# Side-chain requirements for a minibinder against a bacterial DUF2442 protein

The site considered here, on a bacterial DUF2442 domain-containing protein, poses a problem of mixed chemistry. Its strands, loops and helices place alanine and glycine among aromatic, polar and charged side chains. A partner must fit this uneven surface while compensating the polar groups from which it strips water.

Target sequence: MSSLATNPDERVASVGFTEHDLVVGLMDGRRISVPLEWYPRLAHATPAQLRIWEISAGGYGIHWPELDENLSTEGLLRGAPAPAR

Starting binder, a helical design of 66 residues: MSEELKKFLKELKKIFEKYGLTKKEQKRLFNMFLNMVEREPGPVEEIYEKFLPYFYLTIKEILAKR

All structures and binding effects described here are predicted computationally rather than measured. Each mutant is made from, and compared with, the working design, meaning the best design so far. Residues belong to the binder unless assigned to the target.

## R to W at position 39

The predicted effect of this helix 2 mutation is negative. It exchanges a flexible cation for a bulky aromatic ring, but neither the starting design nor the mutant can be placed reliably on the target, so contacts offer no explanation.

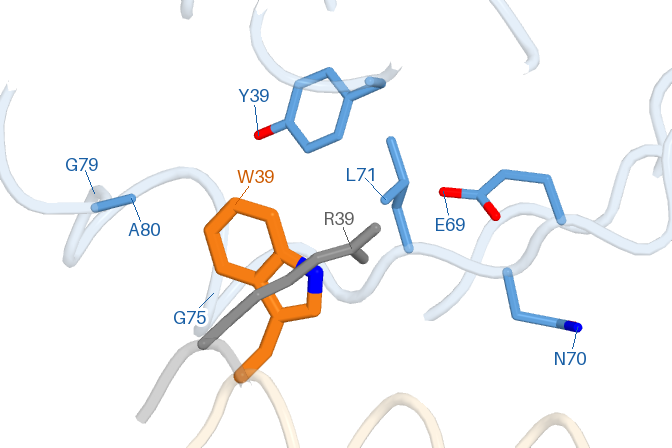
R to W at position 39 near target Y39, E69 and N70, with the old side chain gray, the new one orange and target residues blue. These views use one predicted model apiece and draw its polar contacts as dashes; the text follows the consensus of the predictions, so the two can differ.

## K to Y at position 27, R to T at position 28, E to Y at position 61

Together, these mutations are predicted to be damaging. They remove two positive charges from helix 2 and a negative charge from helix 3. The binding mode remains undefined, leaving the cause open, and the starting design is retained.

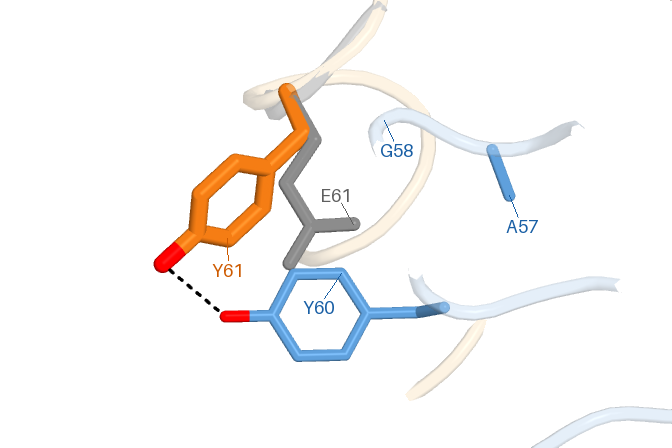
E to Y at position 61 near target A57, G58 and Y60, with the old binder superimposed on the new pose.

## M to W at position 32

Tryptophan at this helix 2 position is predicted to be advantageous. A credible complex now appears, with W32 resting against target A57 and N70. The broad, rigid indole probably covers the surface around the small alanine better than flexible methionine can. This mutant becomes the working design.

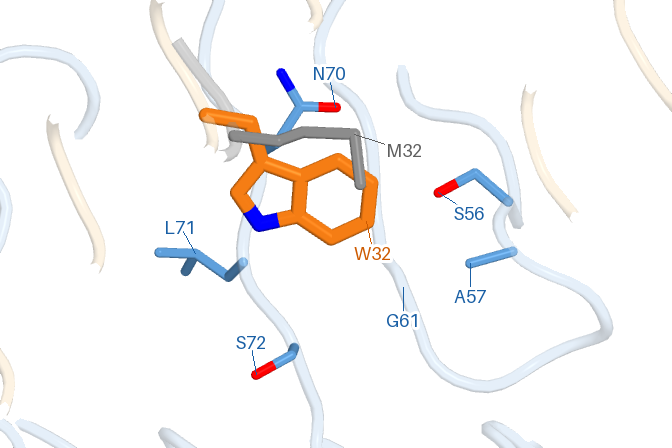
M to W at position 32 near target A57, G61 and N70.

## L to R at position 57

Arginine here has a negative predicted effect. L57, in helix 3, lies against target A57, whereas the mutant has no dependable placement. A charged group is plausibly a poor substitute for hydrocarbon beside an alanine methyl group.

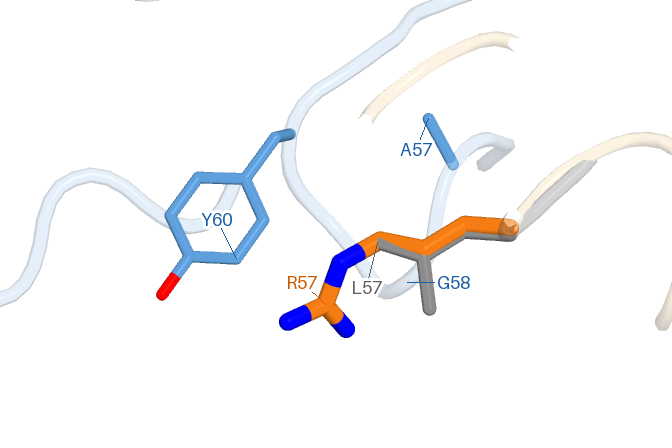
L to R at position 57 near target A57, G58 and Y60.

## K to H at position 27, W to L at position 32

This helix 2 pair is predicted to be severely damaging, and the complex becomes uncertain. K27 has no persistent partner at this stage, while W32 covers target A57 and N70. Loss of the ring is therefore the likelier cause, although the two mutations are not separated.

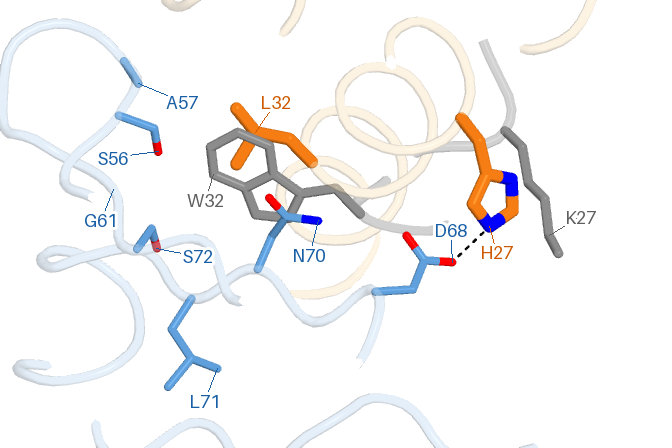
W to L at position 32 and K to H at position 27 near target A57, D68 and N70.

## Y to W at position 54

The larger aromatic is predicted to be tolerated, with essentially no change. In helix 3, Y54 touches target A57 and Y60; tryptophan keeps both and also reaches target S72 and E74. The wider contact brings no evident benefit, and the working design keeps tyrosine.

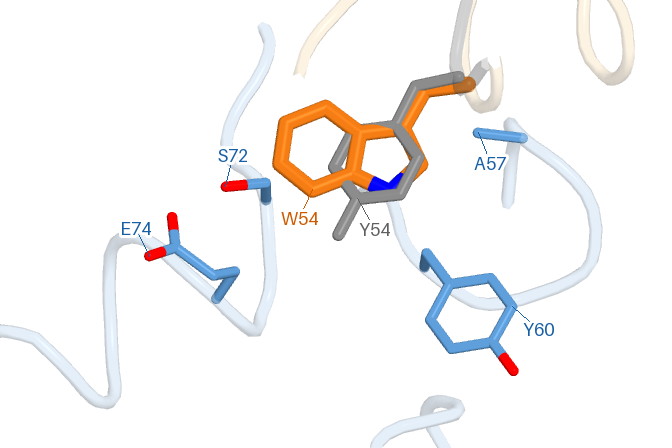
Y to W at position 54 near target A57, Y60, S72 and E74.

## R to N at position 28

The predicted effect is negative. From helix 2, R28 lies against target H63 and hydrogen-bonds to both it and target N70. Asparagine can also donate hydrogen bonds but may be too short to reach these strand residues, and the mutant lacks a well-defined pose.

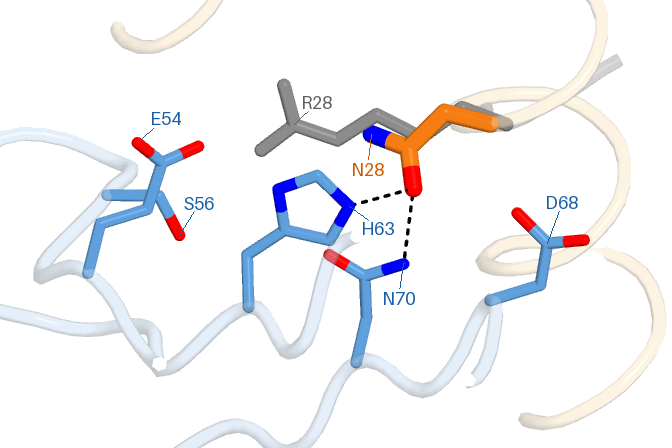
R to N at position 28 near target S56, H63 and N70.

## W to E at position 32

Glutamate is predicted to be highly damaging. The ring that covers target A57 and N70 is gone, and no reliable complex remains. Burying a carboxylate in its place would probably cost hydration while returning little packing.

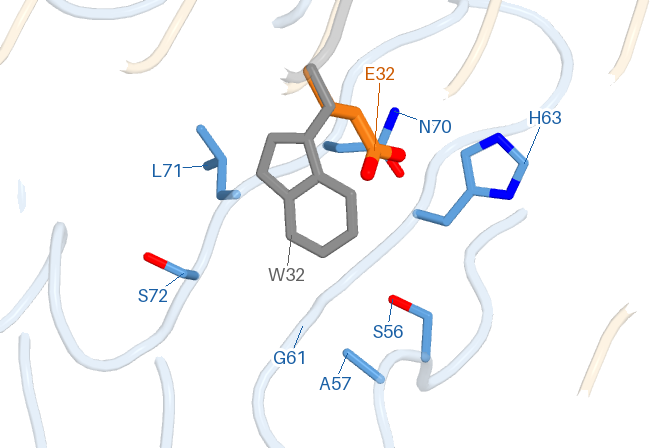
W to E at position 32, superimposed on the earlier pose, near target A57, G61 and N70.

## R to Q at position 39, E to N at position 40, L to W at position 57

This combination has a strongly negative predicted effect and leaves the binder's placement unresolved. In the working design, R39 forms a salt bridge with target E69 and touches target Y39, while loop residue E40 pairs with target R78. Neutral amides cannot reproduce those ion pairs, and tryptophan may crowd target A57 where leucine fits. Any of the three could contribute.

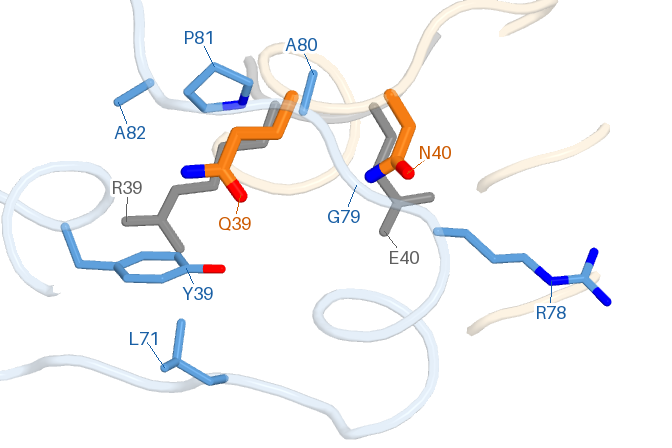
R to Q at position 39 and E to N at position 40 near target Y39, R78 and P81.

## R to W at position 28, N to D at position 35, F to A at position 55

The predicted effect is strongly positive, and all three mutations enter the working design. W28 preserves the hydrogen bonding to target H63 and N70 and extends packing from target H63 to target S56, consistent with indole combining a flat face and a donor. In helix 2, N35 only grazes target E69, whereas D35 forms a salt bridge with target R41, despite the like charge of target E69 nearby. Position 55, in helix 3, has no lasting target contact before or after.

There are apparent costs: R39 now lies near the similarly charged target R41, and K65 loses its salt bridge with target E54. The net gain cannot be assigned to any one mutation.

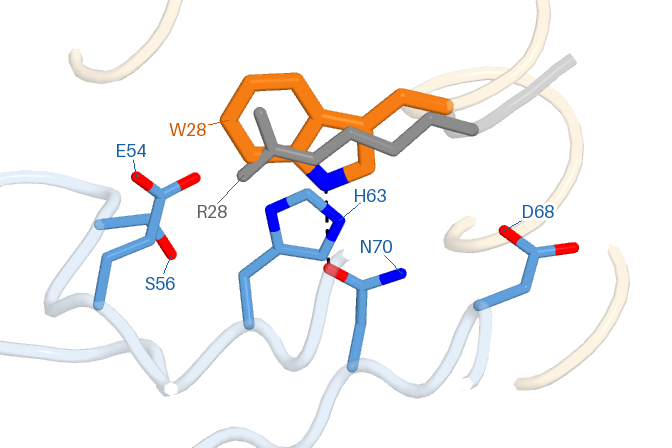
R to W at position 28 near target S56, H63 and N70.

## E to R at position 38, Y to I at position 54, E to H at position 61

These mutations are predicted to be very damaging, with no trustworthy pose remaining. E38, in helix 2, pairs with target R85, which arginine would tend to repel. Y54 contacts target A57, Y60 and S72, a span that isoleucine may not cover. E61 hydrogen-bonds to the backbone of target A57 and G58, a role probably better suited to a carboxylate than to histidine.

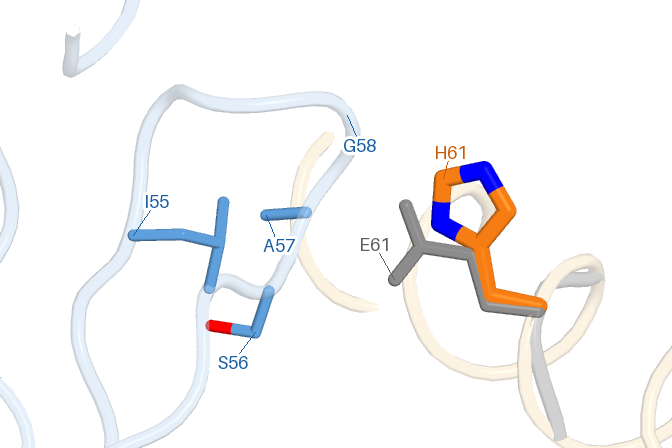
E to H at position 61, superimposed on the earlier pose, near target S56, A57 and G58.

## E to I at position 38, R to V at position 39

The predicted effect is large and negative. Salt bridges to target R85 and E69 give way to nonpolar contacts, I38 with target P83 and V39 with target P81 and P83. Apparently this packing does not repay the lost ion pairs, even with a positive charge removed from beside target R41.

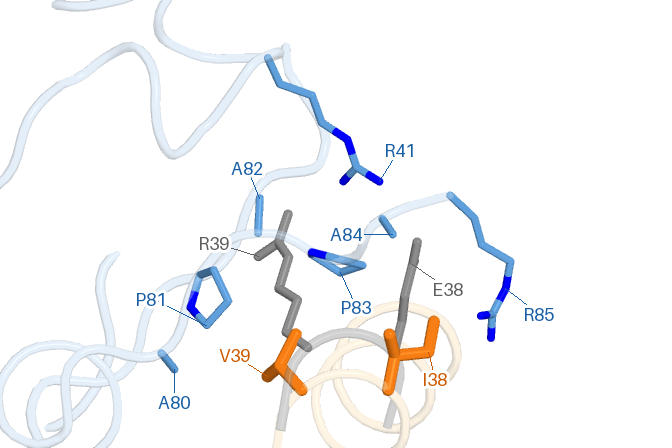
R to V at position 39 and E to I at position 38 near target P81, P83 and R85.

## D to E at position 35, P to N at position 41, K to R at position 50

Although every charge is conserved, this mutant is predicted to be severely damaging. E35 retains the bridge to target R41 and adds hydrogen bonding to target N70. In the loop, N41 loses proline's marginal contact with target R78 and P81. In helix 3, R50 loses lysine's packing and salt bridge with target E74 but remains near the positive target R78. That lost pairing, or a loop loosened without proline, may outweigh the new hydrogen bonds.

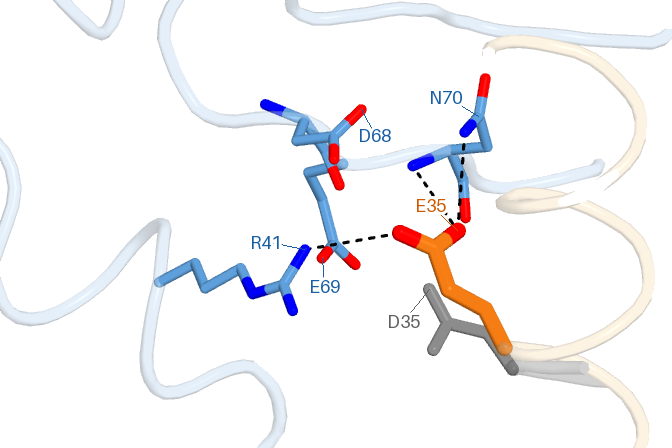
D to E at position 35 near target R41, E69 and N70.

## E to I at position 38, R to S at position 39, E to K at position 61

A strongly negative effect is predicted, and the binding mode becomes unclear. The partners of target R85 and E69 are again removed. In addition, lysine cannot accept hydrogen bonds, so it is unlikely to replace E61 at the backbone of target A57 and G58.

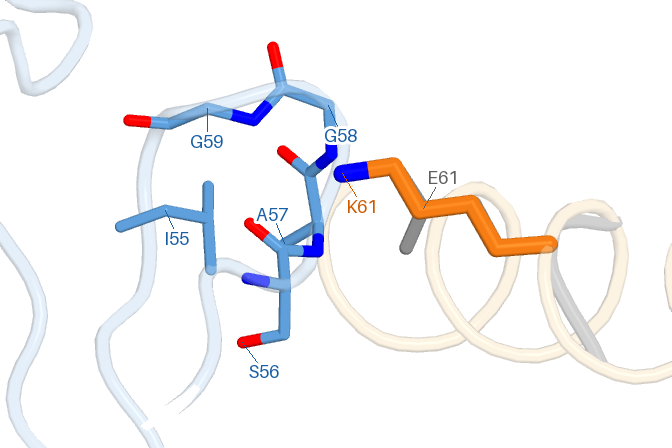
E to K at position 61, superimposed on the earlier pose, near target A57, G58 and G59.

## N to S at position 31, D to P at position 35, E to M at position 38

This helix 2 combination is predicted to be highly damaging and yields no convincing complex. N31 has no consistent target partner, but D35 and E38 pair with target R41 and R85, respectively. Both charges disappear, and proline, lacking a backbone NH, may also distort the helix.

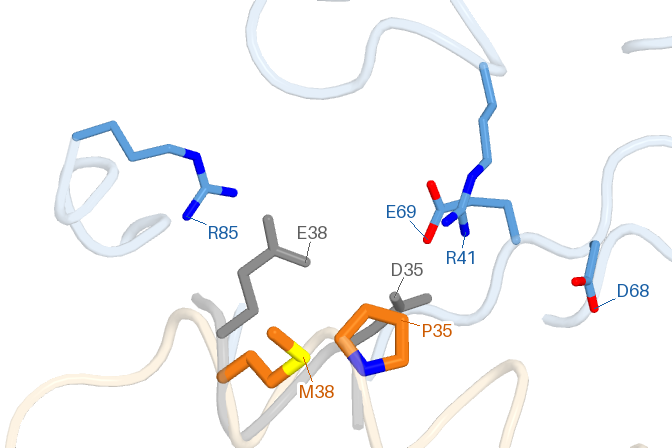
D to P at position 35 and E to M at position 38, superimposed on the earlier pose, near target R41 and R85.

## W to H at position 32, K to Y at position 50

The pair has a strongly negative predicted effect, leaving the pose in doubt. Histidine offers less surface than W32, which now covers target A57, G61 and N70, and tyrosine cannot reproduce the K50 salt bridge with target E74. Either loss could be responsible.

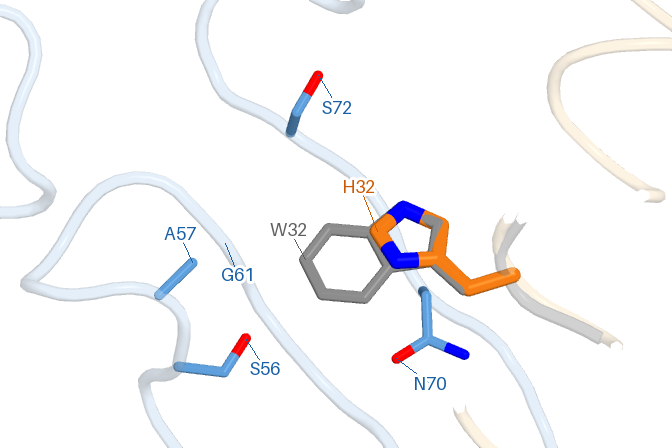
W to H at position 32, superimposed on the earlier pose, near target A57, G61 and N70.

## T to Q at position 58

This single helix 3 mutation is predicted to be very damaging. T58 hydrogen-bonds to the backbone of target A57, whereas the mutant cannot be positioned with confidence. A short hydroxyl side chain probably fits this close approach better than a longer amide.

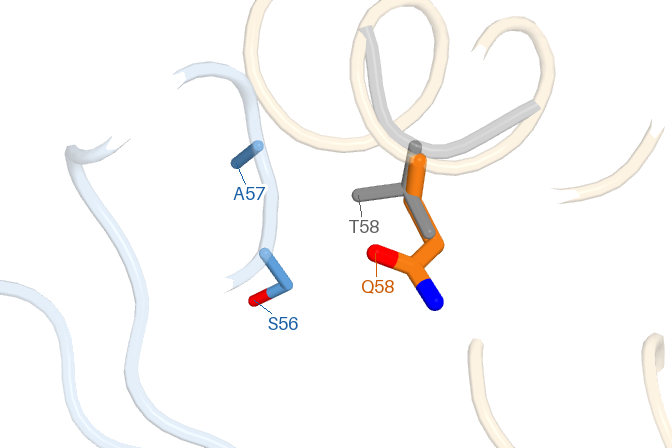
T to Q at position 58, superimposed on the earlier pose, near target S56 and A57.

## F to A at position 8, E to K at position 11

The predicted effect is positive, and both mutations are carried forward. Neither helix 1 position makes sustained contact with the target before or after, so contacts do not explain the gain. An indirect influence through helix packing or net charge is possible.

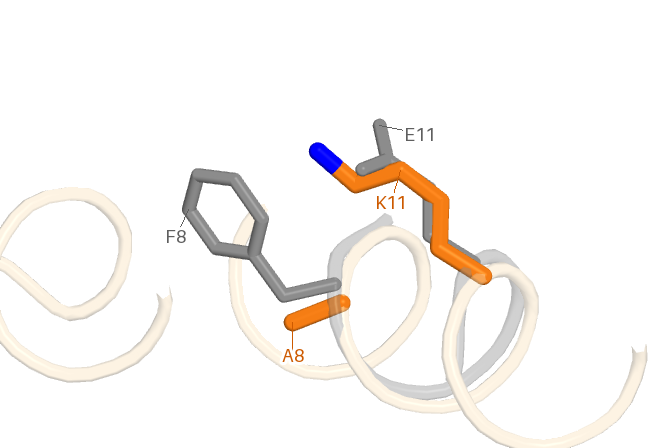
F to A at position 8 and E to K at position 11, with no target residue close enough to draw.

## R to M at position 39, K to Y at position 50

Replacing both cations is predicted to be severely damaging, and no secure pose results. R39 pairs with target E69 and touches target P81, while K50 pairs with target E74. Losing these bridges appears to outweigh any relief of repulsion from target R41 and R78. The working design is unchanged.

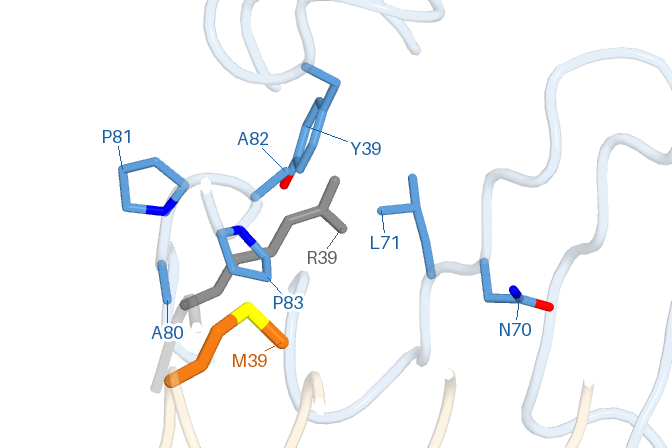
R to M at position 39 near target Y39, P81 and P83.

## The resulting design and what the predictions favor

The best design overall carries A8, K11, W28, W32, D35 and A55. Relative to the start, the combined predicted effect is strongly positive, and the interface is modelled with confidence.

Final sequence: MSEELKKALKKLKKIFEKYGLTKKEQKWLFNWFLDMVEREPGPVEEIYEKFLPYAYLTIKEILAKR

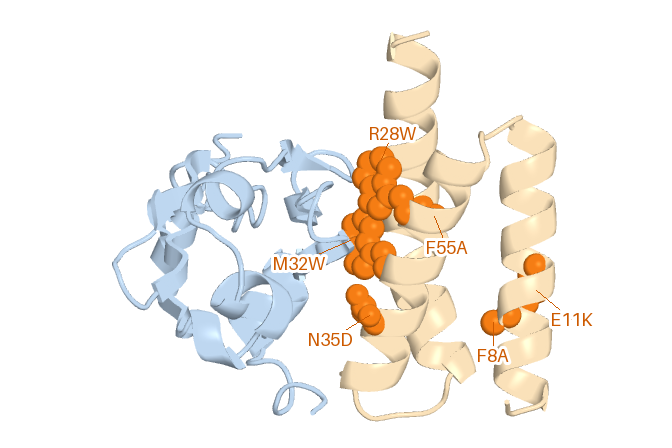
The whole final complex, with the target pale blue, the binder pale orange and side chains that differ from the start as orange spheres.

The predictions favor a binder that surrounds target A57 and covers the neighboring strands. Helix 2 supplies a large aromatic at position 32, where tryptophan outperforms methionine and glutamate in single mutations. Position 28 appears to need both reach and hydrogen bonding toward target H63 and N70, as tryptophan provides. Helix 3 contributes an aromatic at 54, either tyrosine or tryptophan, a nonpolar leucine at 57, and T58 and E61 to engage the backbone of the target loop.

Around this center, the favored design pairs complementary charges: K27 with target D68, D35 with target R41, R39 with target E69, E40 with target R78, and K50 with target E74. Their individual worth is less certain, because most were altered only in combination. The predictions argue against shrinking W32, shortening residue 28, placing a cation at 57, lengthening T58 or exchanging the peripheral salt bridges for neutral contacts.